# Notebook: a nanobody against the sulfur carrier ThiS

The target is ThiS, a thiamine biosynthesis protein from an unclassified *Methyloversatilis*; proteins of this family carry sulfur for building the thiazole part of thiamine. The binder is a nanobody. Every structure and every change in binding described here is computed, and none has been measured in an experiment.

Target sequence: MTDPRPSLVTVNGQIERLDAVMSVGSLLDGKALRTRRIAVERNGEIVPRSAFDCTWLNHGDRVEIVVAVGGG

Starting nanobody: QVQLVESGGGLVQAEGSLRLSCLVSGDTSNAIMIGWYRQAPGKQREFVARIILDILIRYADSVRGRFTISKDNSKKTLYLQMGSLQPEDTAVYYCRLIGDDDYWGQGTQVTVSS

Predicted structure:
Amino acid sequence: MTDPRPSLVTVNGQIERLDAVMSVGSLLDGKALRTRRIAVERNGEIVPRSAFDCTWLNHGDRVEIVVAVGGG
Amino acid sequence: QVQLVESGGGLVQAEGSLRLSCLVSGDTSNAIMIGWYRQAPGKQREFVARIILDILIRYADSVRGRFTISKDNSKKTLYLQMGSLQPEDTAVYYCRLIGDDDYWGQGTQVTVSS
């Protein structure tokens, strides 16, 4: 069943549809990136690793994920 | 633990230039971002410039083209070259490092007079 107003975010320039309420941590888990050396910007602000599971994604959010050199 | 010590602040006339330094000490192996923030009196602290994973540089729109962030890993020092300074750039400038946790320096005052 689809909500008539689906939540959309931009991840590294690509539009992605969010399921239900979703944290940055959940997004990273779906991409197998949680344990990698990465940086996450949400709307221009860096999300520390300690905040991954308490930073919630909203419609229209812009997420940039940067992967460290040498770590994948 | 990580320590950040800013220096290079001072009084400068409008259209002048200033170079800020941030000396980084401690274990930075988990660092993902290092950058500059500023806080003008009575305002919230705001982003100025950052380097992410030594790969990506970001600037606030208000400083793009006037400020340049760089670092020298051999000296463990982050720099902010500020040009074309205006009175609205007056603030305490803070160095910030994010890894597993969030670290801030104590700040350096920059005052731009007209």

In the starting model, CDR2 lies across a greasy surface. Leu53 reaches the target's Arg37, Ile38, Ala39, Val66, Val67 and Ala68, with Ile52 and Ile55 beside it. Arg50 and Arg58 both form salt bridges with the target's Glu41. From CDR1, Ile32 rests on Ala39 and Met33 on Ile46, while the backbones of Ser29 and Ala31 hydrogen-bond to Arg37. In CDR3, Ile98 covers Ile46 and Pro48.

Each variant below is compared with the parent, meaning the best design so far.

## 1. Arg58→Leu

This substitution replaces a long, positive CDR2 side chain with a greasy one. Predicted binding is essentially unchanged, and the parent stays.

Arg58 pairs with the target's Glu41 in the parent, whereas Leu58 finds no lasting partner. Losing a salt bridge at so little cost may mean that Arg50, which also pairs with Glu41, already meets most of that residue's need for positive charge.

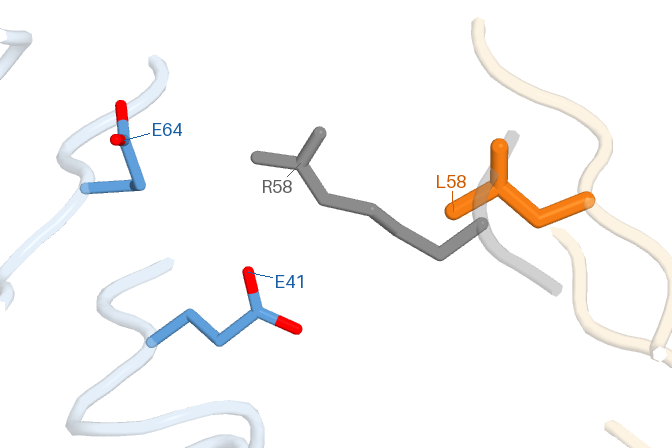
Arg58→Leu, with the old side chain in gray, the new one in orange, and the target's Glu41 and Glu64 in blue. Dashes in these pictures mark polar contacts in a single prediction; only those that persist from model to model count as bonds in the text.

## 2. Ser29→Gly, Arg58→Asn and Gly99→Ser

One substitution falls in each CDR. Together they leave predicted binding about level with the parent, which is kept.

Gly29 loses the backbone hydrogen bond to the target's Arg37 and only grazes that residue. Asn58 makes no lasting contact, so the bridge to Glu41 goes too. Ser99 has slight contact with Pro48 and Arg49, much as Gly99 had with Arg49. None of these lost contacts seems decisive, though small effects could be cancelling one another.

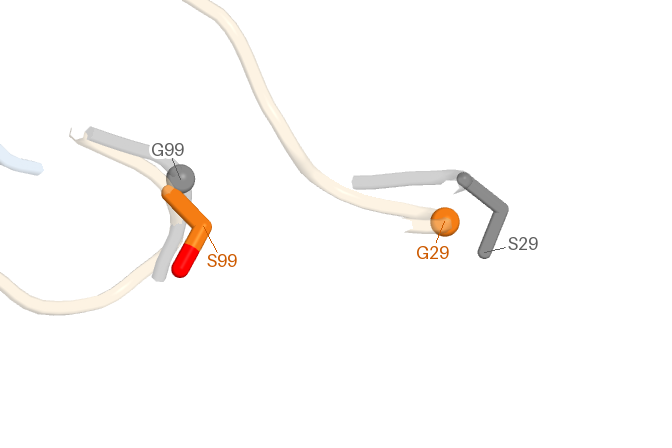
Gly99→Ser and Ser29→Gly, with no target residue close enough to be drawn.

## 3. Leu53→Gln

Here the central greasy side chain of CDR2 becomes a polar one of similar length. The variant is predicted to bind more weakly, so Leu53 remains.

Leu53 lies against the target's Arg37, Ile38, Ala39, Val66, Val67 and Ala68. The model cannot place Gln53 reliably, so its contacts are unknown. A likely reason for the loss is polarity: an amide gains little from a mostly greasy surface and must give up water to sit there.

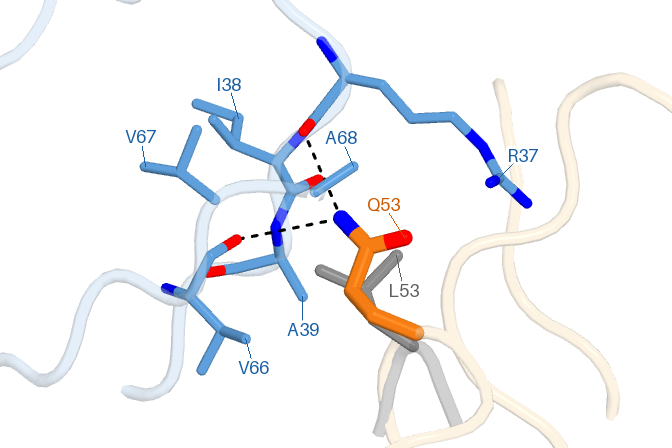
Leu53→Gln beside the target's Arg37, Ile38, Ala39, Val66, Val67 and Ala68.

## 4. Met33→Glu

A greasy CDR1 side chain is exchanged for a negative one. Binding is predicted to be weaker, and the parent is unchanged.

Met33 rests on the target's Ile46. Where Glu33 goes is uncertain, but a charged group is a poor match for isoleucine, which can offer it no compensating charge or hydrogen bond from its side chain. That mismatch probably contributes to the loss.

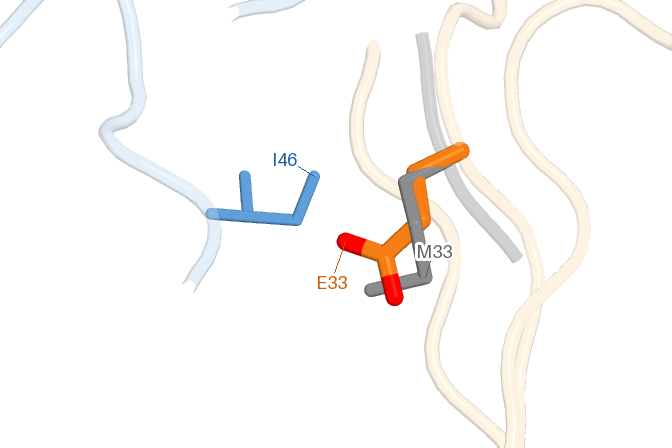
Met33→Glu beside the target's Ile46.

## 5. Ile32→Val, Ile52→Thr and Asp54→Gly

This variant trims one CDR1 side chain and two in CDR2. The model predicts no real change in binding, and the parent stands.

Val32 touches Arg37, Ile38, Ala39 and Ile46 of the target only lightly, where Ile32 had sat firmly on Ala39. Thr52 gives up most of Ile52's contact with Glu41, Ile46 and Val66. Position 54 has no lasting contact either way. Elsewhere, the binder's Arg96 gains a salt bridge with the target's Glu45, which may offset the thinner greasy contact.

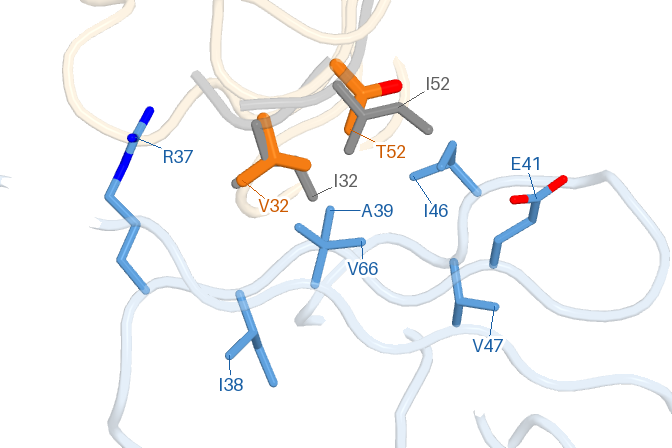
Ile32→Val and Ile52→Thr near the target's Arg37, Ile38, Ala39, Glu41, Ile46, Val47 and Val66.

## 6. Leu53→Asp

Position 53 now receives a short, negative side chain. This variant is predicted to bind more weakly than the parent, which keeps Leu53.

The leucine's broad contact runs from Arg37 to Ala39 and from Val66 to Ala68 on the target. No dependable position emerges for Asp53. Arg37 could in principle attract it, but the rest of the surface is largely greasy, and burying a charge there is likely to be costly.

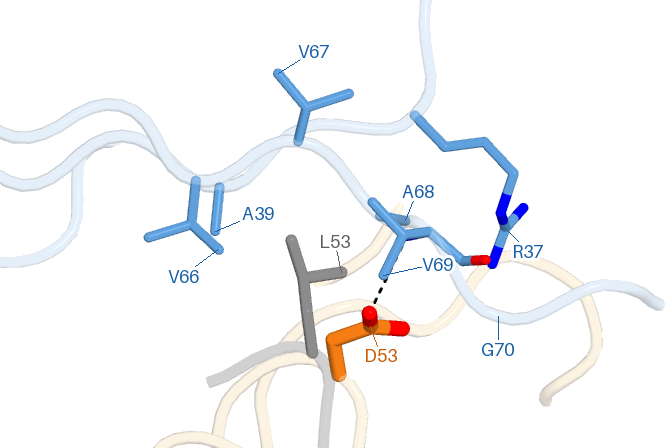
Leu53→Asp beside the target's Arg37, Ala39, Val66, Val67, Ala68, Val69 and Gly70.

## 7. Arg58→Pro

The substitution puts a compact, uncharged residue at position 58. It is predicted to bind more tightly, and Pro58 is carried forward in the new parent.

Arg58's salt bridge with the target's Glu41 disappears, and Pro58 makes no lasting contact of its own. Ile52 also loses its hold on Val66. The contacts therefore do not explain the gain; they show only that position 58 can do without its charge.

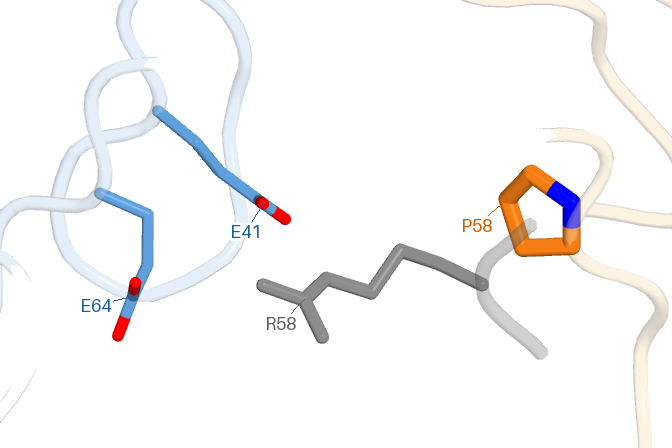
Arg58→Pro near the target's Glu41 and Glu64.

## 8. Leu53→Asp

The same aspartate is tried again, this time alongside Pro58. The variant is predicted to bind much more weakly, so the parent holds.

Leu53 still spans the target's Arg37, Ile38, Ala39, Val66, Val67 and Ala68, and again Asp53 has no placement that can be trusted. As before, the likely problem is a negative charge where the surface mainly offers greasy side chains.

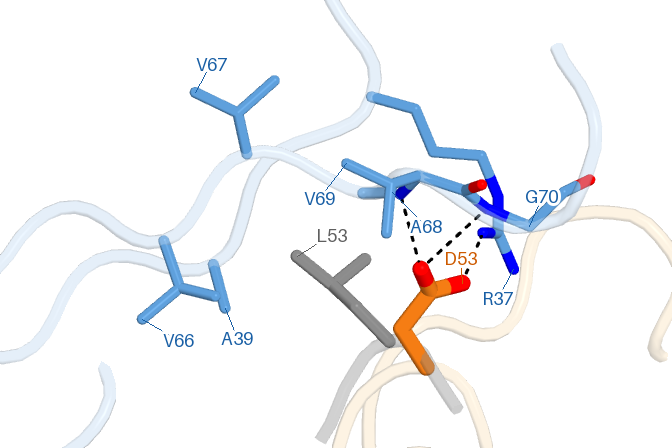
Leu53→Asp, in the Pro58 parent, beside the target's Arg37, Ala39, Val66, Val67, Ala68, Val69 and Gly70.

## 9. Leu53→Val, Ile55→Phe and Asp100→Glu

Two greasy CDR2 residues change size, and an acidic CDR3 residue grows longer. Predicted binding stays about the same, leaving the parent in place.

Val53 keeps only Ala39 and Ala68 from Leu53's wide set of target contacts. Phe55 settles firmly on Val66 and Val69, which Ile55 merely brushes in this parent. Glu100 keeps the backbone hydrogen bonds to Ser50 and adds contact with Arg49. Asp54 also gains a salt bridge with Arg37. The larger aromatic ring may make up for the smaller valine, but the substitutions are not separated.

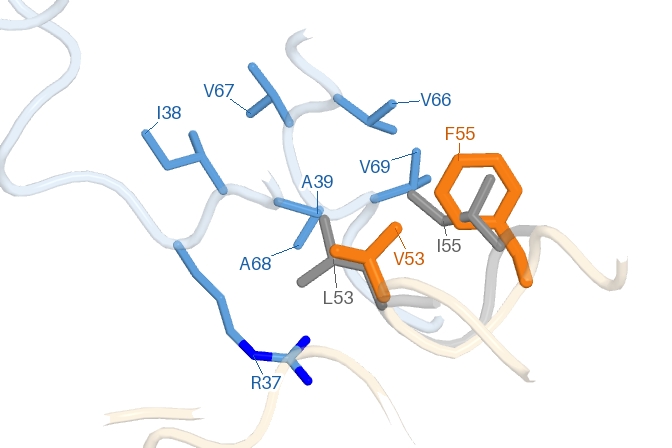
Leu53→Val and Ile55→Phe near the target's Arg37, Ile38, Ala39, Val66, Val67, Ala68 and Val69.

## 10. Ile32→Val

This time the CDR1 trim is made alone. It is predicted to bind more tightly, and Val32 joins Pro58 in the parent.

Both side chains rest on the target's Ala39, so the listed contacts do not account for the gain. Valine is greasy like isoleucine but one carbon smaller; perhaps it simply fits this spot with less crowding.

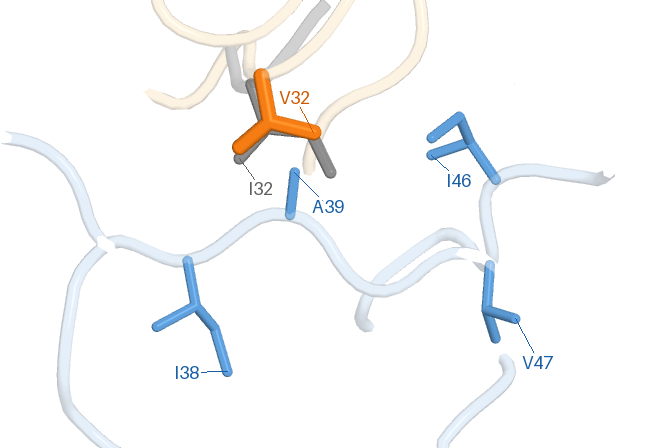
Ile32→Val near the target's Ile38, Ala39, Ile46 and Val47.

## 11. Met33→Ile, Arg50→Lys and Asp100→Gln

One residue changes in each CDR. The combination is predicted to bind much more weakly, and none of it is kept.

Ile33 still covers the target's Ile46 and even adds Ala39. Lys50 keeps the salt bridge with Glu41 but drops the hydrogen bond to the backbone of Gly44. Gln100 retains the backbone hydrogen bonds to Ser50 and leans on Arg49. Away from the substitutions, Arg96 loses its salt bridge with Glu45. That loss may contribute, but this variant alone cannot say which substitution is to blame.

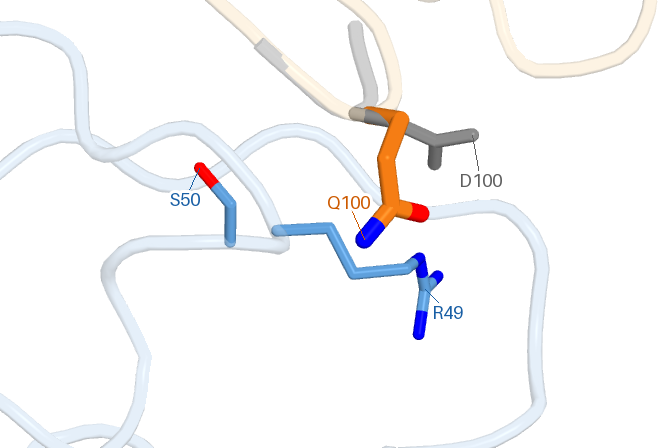
Asp100→Gln beside the target's Arg49 and Ser50.

## 12. Met33→Ile

Here the CDR1 substitution stands alone. Binding is again predicted to be much weaker, and Met33 stays.

Met33 lies on the target's Ile46, while Ile33 cannot be placed with confidence. Since both side chains are greasy, polarity is not the issue. Shape may be: methionine is long and flexible, isoleucine shorter and branched.

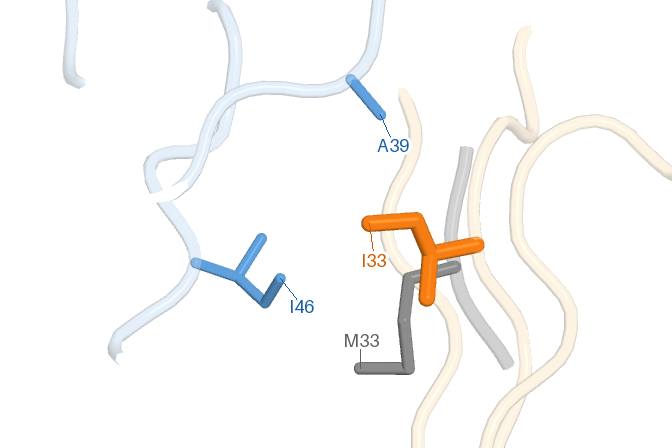
Met33→Ile near the target's Ala39 and Ile46.

## 13. Arg50→Lys

One positive CDR2 side chain replaces another. The prediction barely distinguishes this variant from the parent, which is retained with Arg50.

Lys50 preserves both the salt bridge with the target's Glu41 and the hydrogen bond to the backbone of Gly44. Leu53 loses its contact with Val67, apparently without much consequence. Positive charge seems to matter more here than the exact group carrying it.

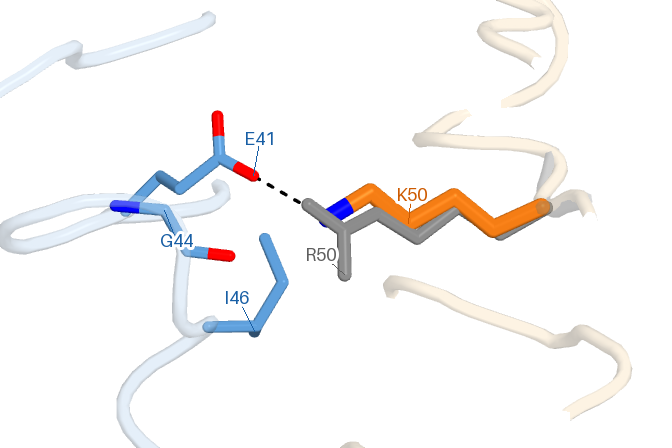
Arg50→Lys beside the target's Glu41, Gly44 and Ile46.

## 14. Asn30→Ser, Arg50→Lys and Ile98→Val

The lysine returns with a smaller polar residue in CDR1 and a smaller greasy one in CDR3. This variant is predicted to bind more tightly; Ser30, Lys50 and Val98 all enter the parent.

Position 30 has no lasting target contact before or after. Lys50 holds Glu41 but not the Gly44 backbone, and Val98 still covers Ile46 and Pro48. Val32 adds contact with Ile38, and Asp100 gains a salt bridge with Arg49. That new pairing of opposite charges may help. Arg50→Lys alone was neutral in the previous parent, so the gain probably depends on the other substitutions or on the combination.

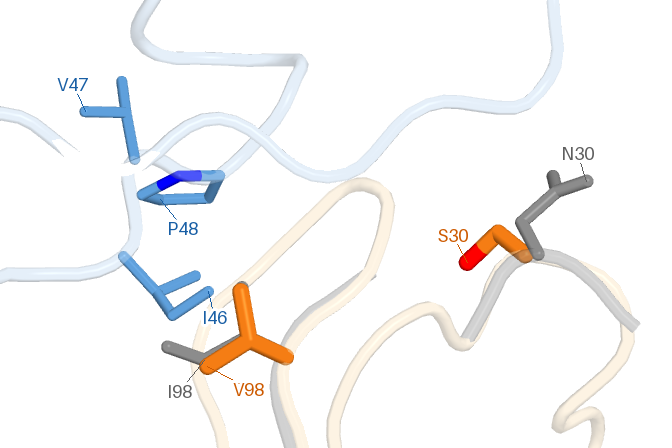
Ile98→Val and Asn30→Ser near the target's Ile46, Val47 and Pro48.

## 15. Ala31→Ser, Val32→Ile and Leu56→Arg

Two CDR1 residues grow slightly, and CDR2 gains a positive charge. The variant is predicted to bind more weakly, and the parent remains.

Ser31 keeps the backbone hydrogen bond to the target's Arg37. Ile32 exchanges contact with Ile38 for Ile46 while staying on Ala39. Arg56 gains a salt bridge with Glu41 and rests on Val66, which Leu56 only grazes. Yet Leu53 loses Val67 and Ile55 loses Val69. Because Lys50 already pairs with Glu41, a second positive partner may add too little to repay that disturbance.

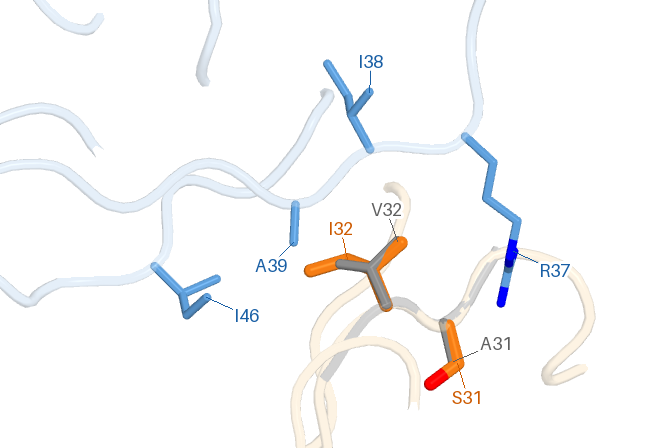
Val32→Ile and Ala31→Ser near the target's Arg37, Ile38, Ala39 and Ile46.

## 16. Met33→Glu, Lys50→Arg and Gly99→Ser

Glutamate returns to position 33, accompanied by a swap of positive residues and a small polar addition in CDR3. Predicted binding is much weaker, so nothing is adopted.

In the parent, Met33 covers the target's Ile46, Lys50 pairs with Glu41, and Gly99 shares a backbone hydrogen bond with Arg49. None of the three new side chains has a reliable position. A charge against Ile46 is a plausible culprit, as Met33→Glu was also unfavorable alone, but the three effects remain entangled.

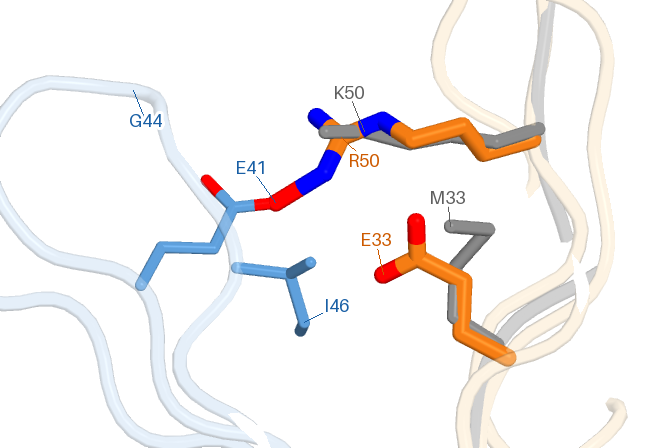
Met33→Glu and Lys50→Arg near the target's Glu41, Gly44 and Ile46.

## 17. Val32→Ile, Leu56→Asn and Val98→Asn

One greasy residue is enlarged, and two others become polar. This variant is predicted to bind much more weakly, and the parent is kept.

Val32 touches the target's Ile38 and Ala39, Leu56 grazes Val66, and Val98 covers Ile46 and Pro48. The model is unsure where any of the replacements sit. Polar Asn98 is a poor match for greasy Ile46 and Pro48, which may explain part of the loss, though the substitutions are not tested separately.

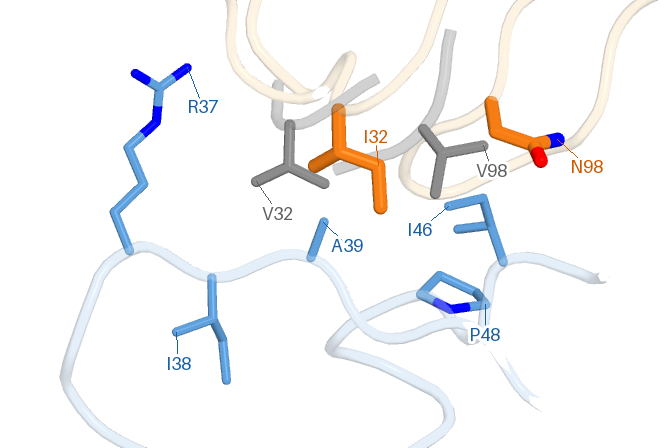
Val32→Ile and Val98→Asn near the target's Arg37, Ile38, Ala39, Ile46 and Pro48.

## 18. Arg96→Val

A positive CDR3 side chain gives way to a small greasy one. The variant is predicted to bind more weakly, so Arg96 stays.

Arg96 forms a salt bridge with the target's Glu45; Val96 has no lasting contact. Tyr37 now hydrogen-bonds to Glu45, and Lys50 to the backbone of Gly44, but these apparently do not make up for the missing positive charge.

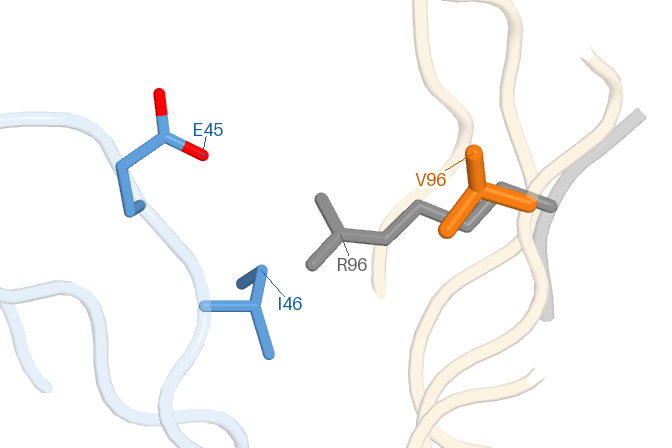
Arg96→Val near the target's Glu45 and Ile46.

## The final design

The best design is the parent from variant 14, carrying Ser30, Val32, Lys50, Pro58 and Val98. It is predicted to bind much more tightly than the starting nanobody, with a confidently modelled interface.

Final nanobody: QVQLVESGGGLVQAEGSLRLSCLVSGDTSSAVMIGWYRQAPGKQREFVAKIILDILIPYADSVRGRFTISKDNSKKTLYLQMGSLQPEDTAVYYCRLVGDDDYWGQGTQVTVSS

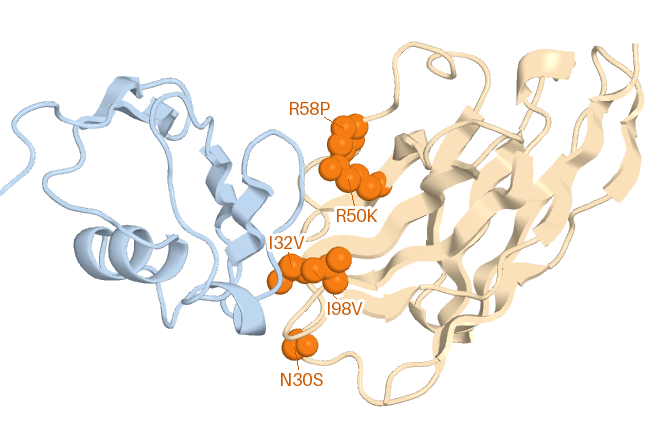
The whole final complex, with the target in pale blue, the binder in pale orange, and side chains that differ from the start as orange spheres.

## What this target wants from a binder

The predictions favor a greasy center with matching charges around it. At 53, leucine suits the surface formed by Arg37, Ile38, Ala39, Val66, Val67 and Ala68; glutamine and aspartate weaken predicted binding, while valine is tolerated alongside other changes. Ile55 extends this greasy contact, and phenylalanine may serve there too, though it was tried only in company.

Position 33 favors methionine against Ile46: glutamate and even isoleucine are unfavorable alone. At 32, valine improves on isoleucine when changed by itself. At 98, a greasy side chain suits Ile46 and Pro48; valine belongs to a successful combination and asparagine to an unsuccessful one, so neither effect is isolated.

For charge, position 50 wants a positive side chain facing Glu41, and lysine or arginine can provide it. Arg96 is worth keeping opposite Glu45. Asp100 can pair with Arg49, while its backbone holds Ser50. Position 58 needs no positive charge, and proline is the best residue tried there, for reasons the contacts leave open.

The main things to avoid are polar or negative side chains against the greasy center, and the assumption that another salt bridge must help. A new contact is useful only if the rest of the interface can accommodate it.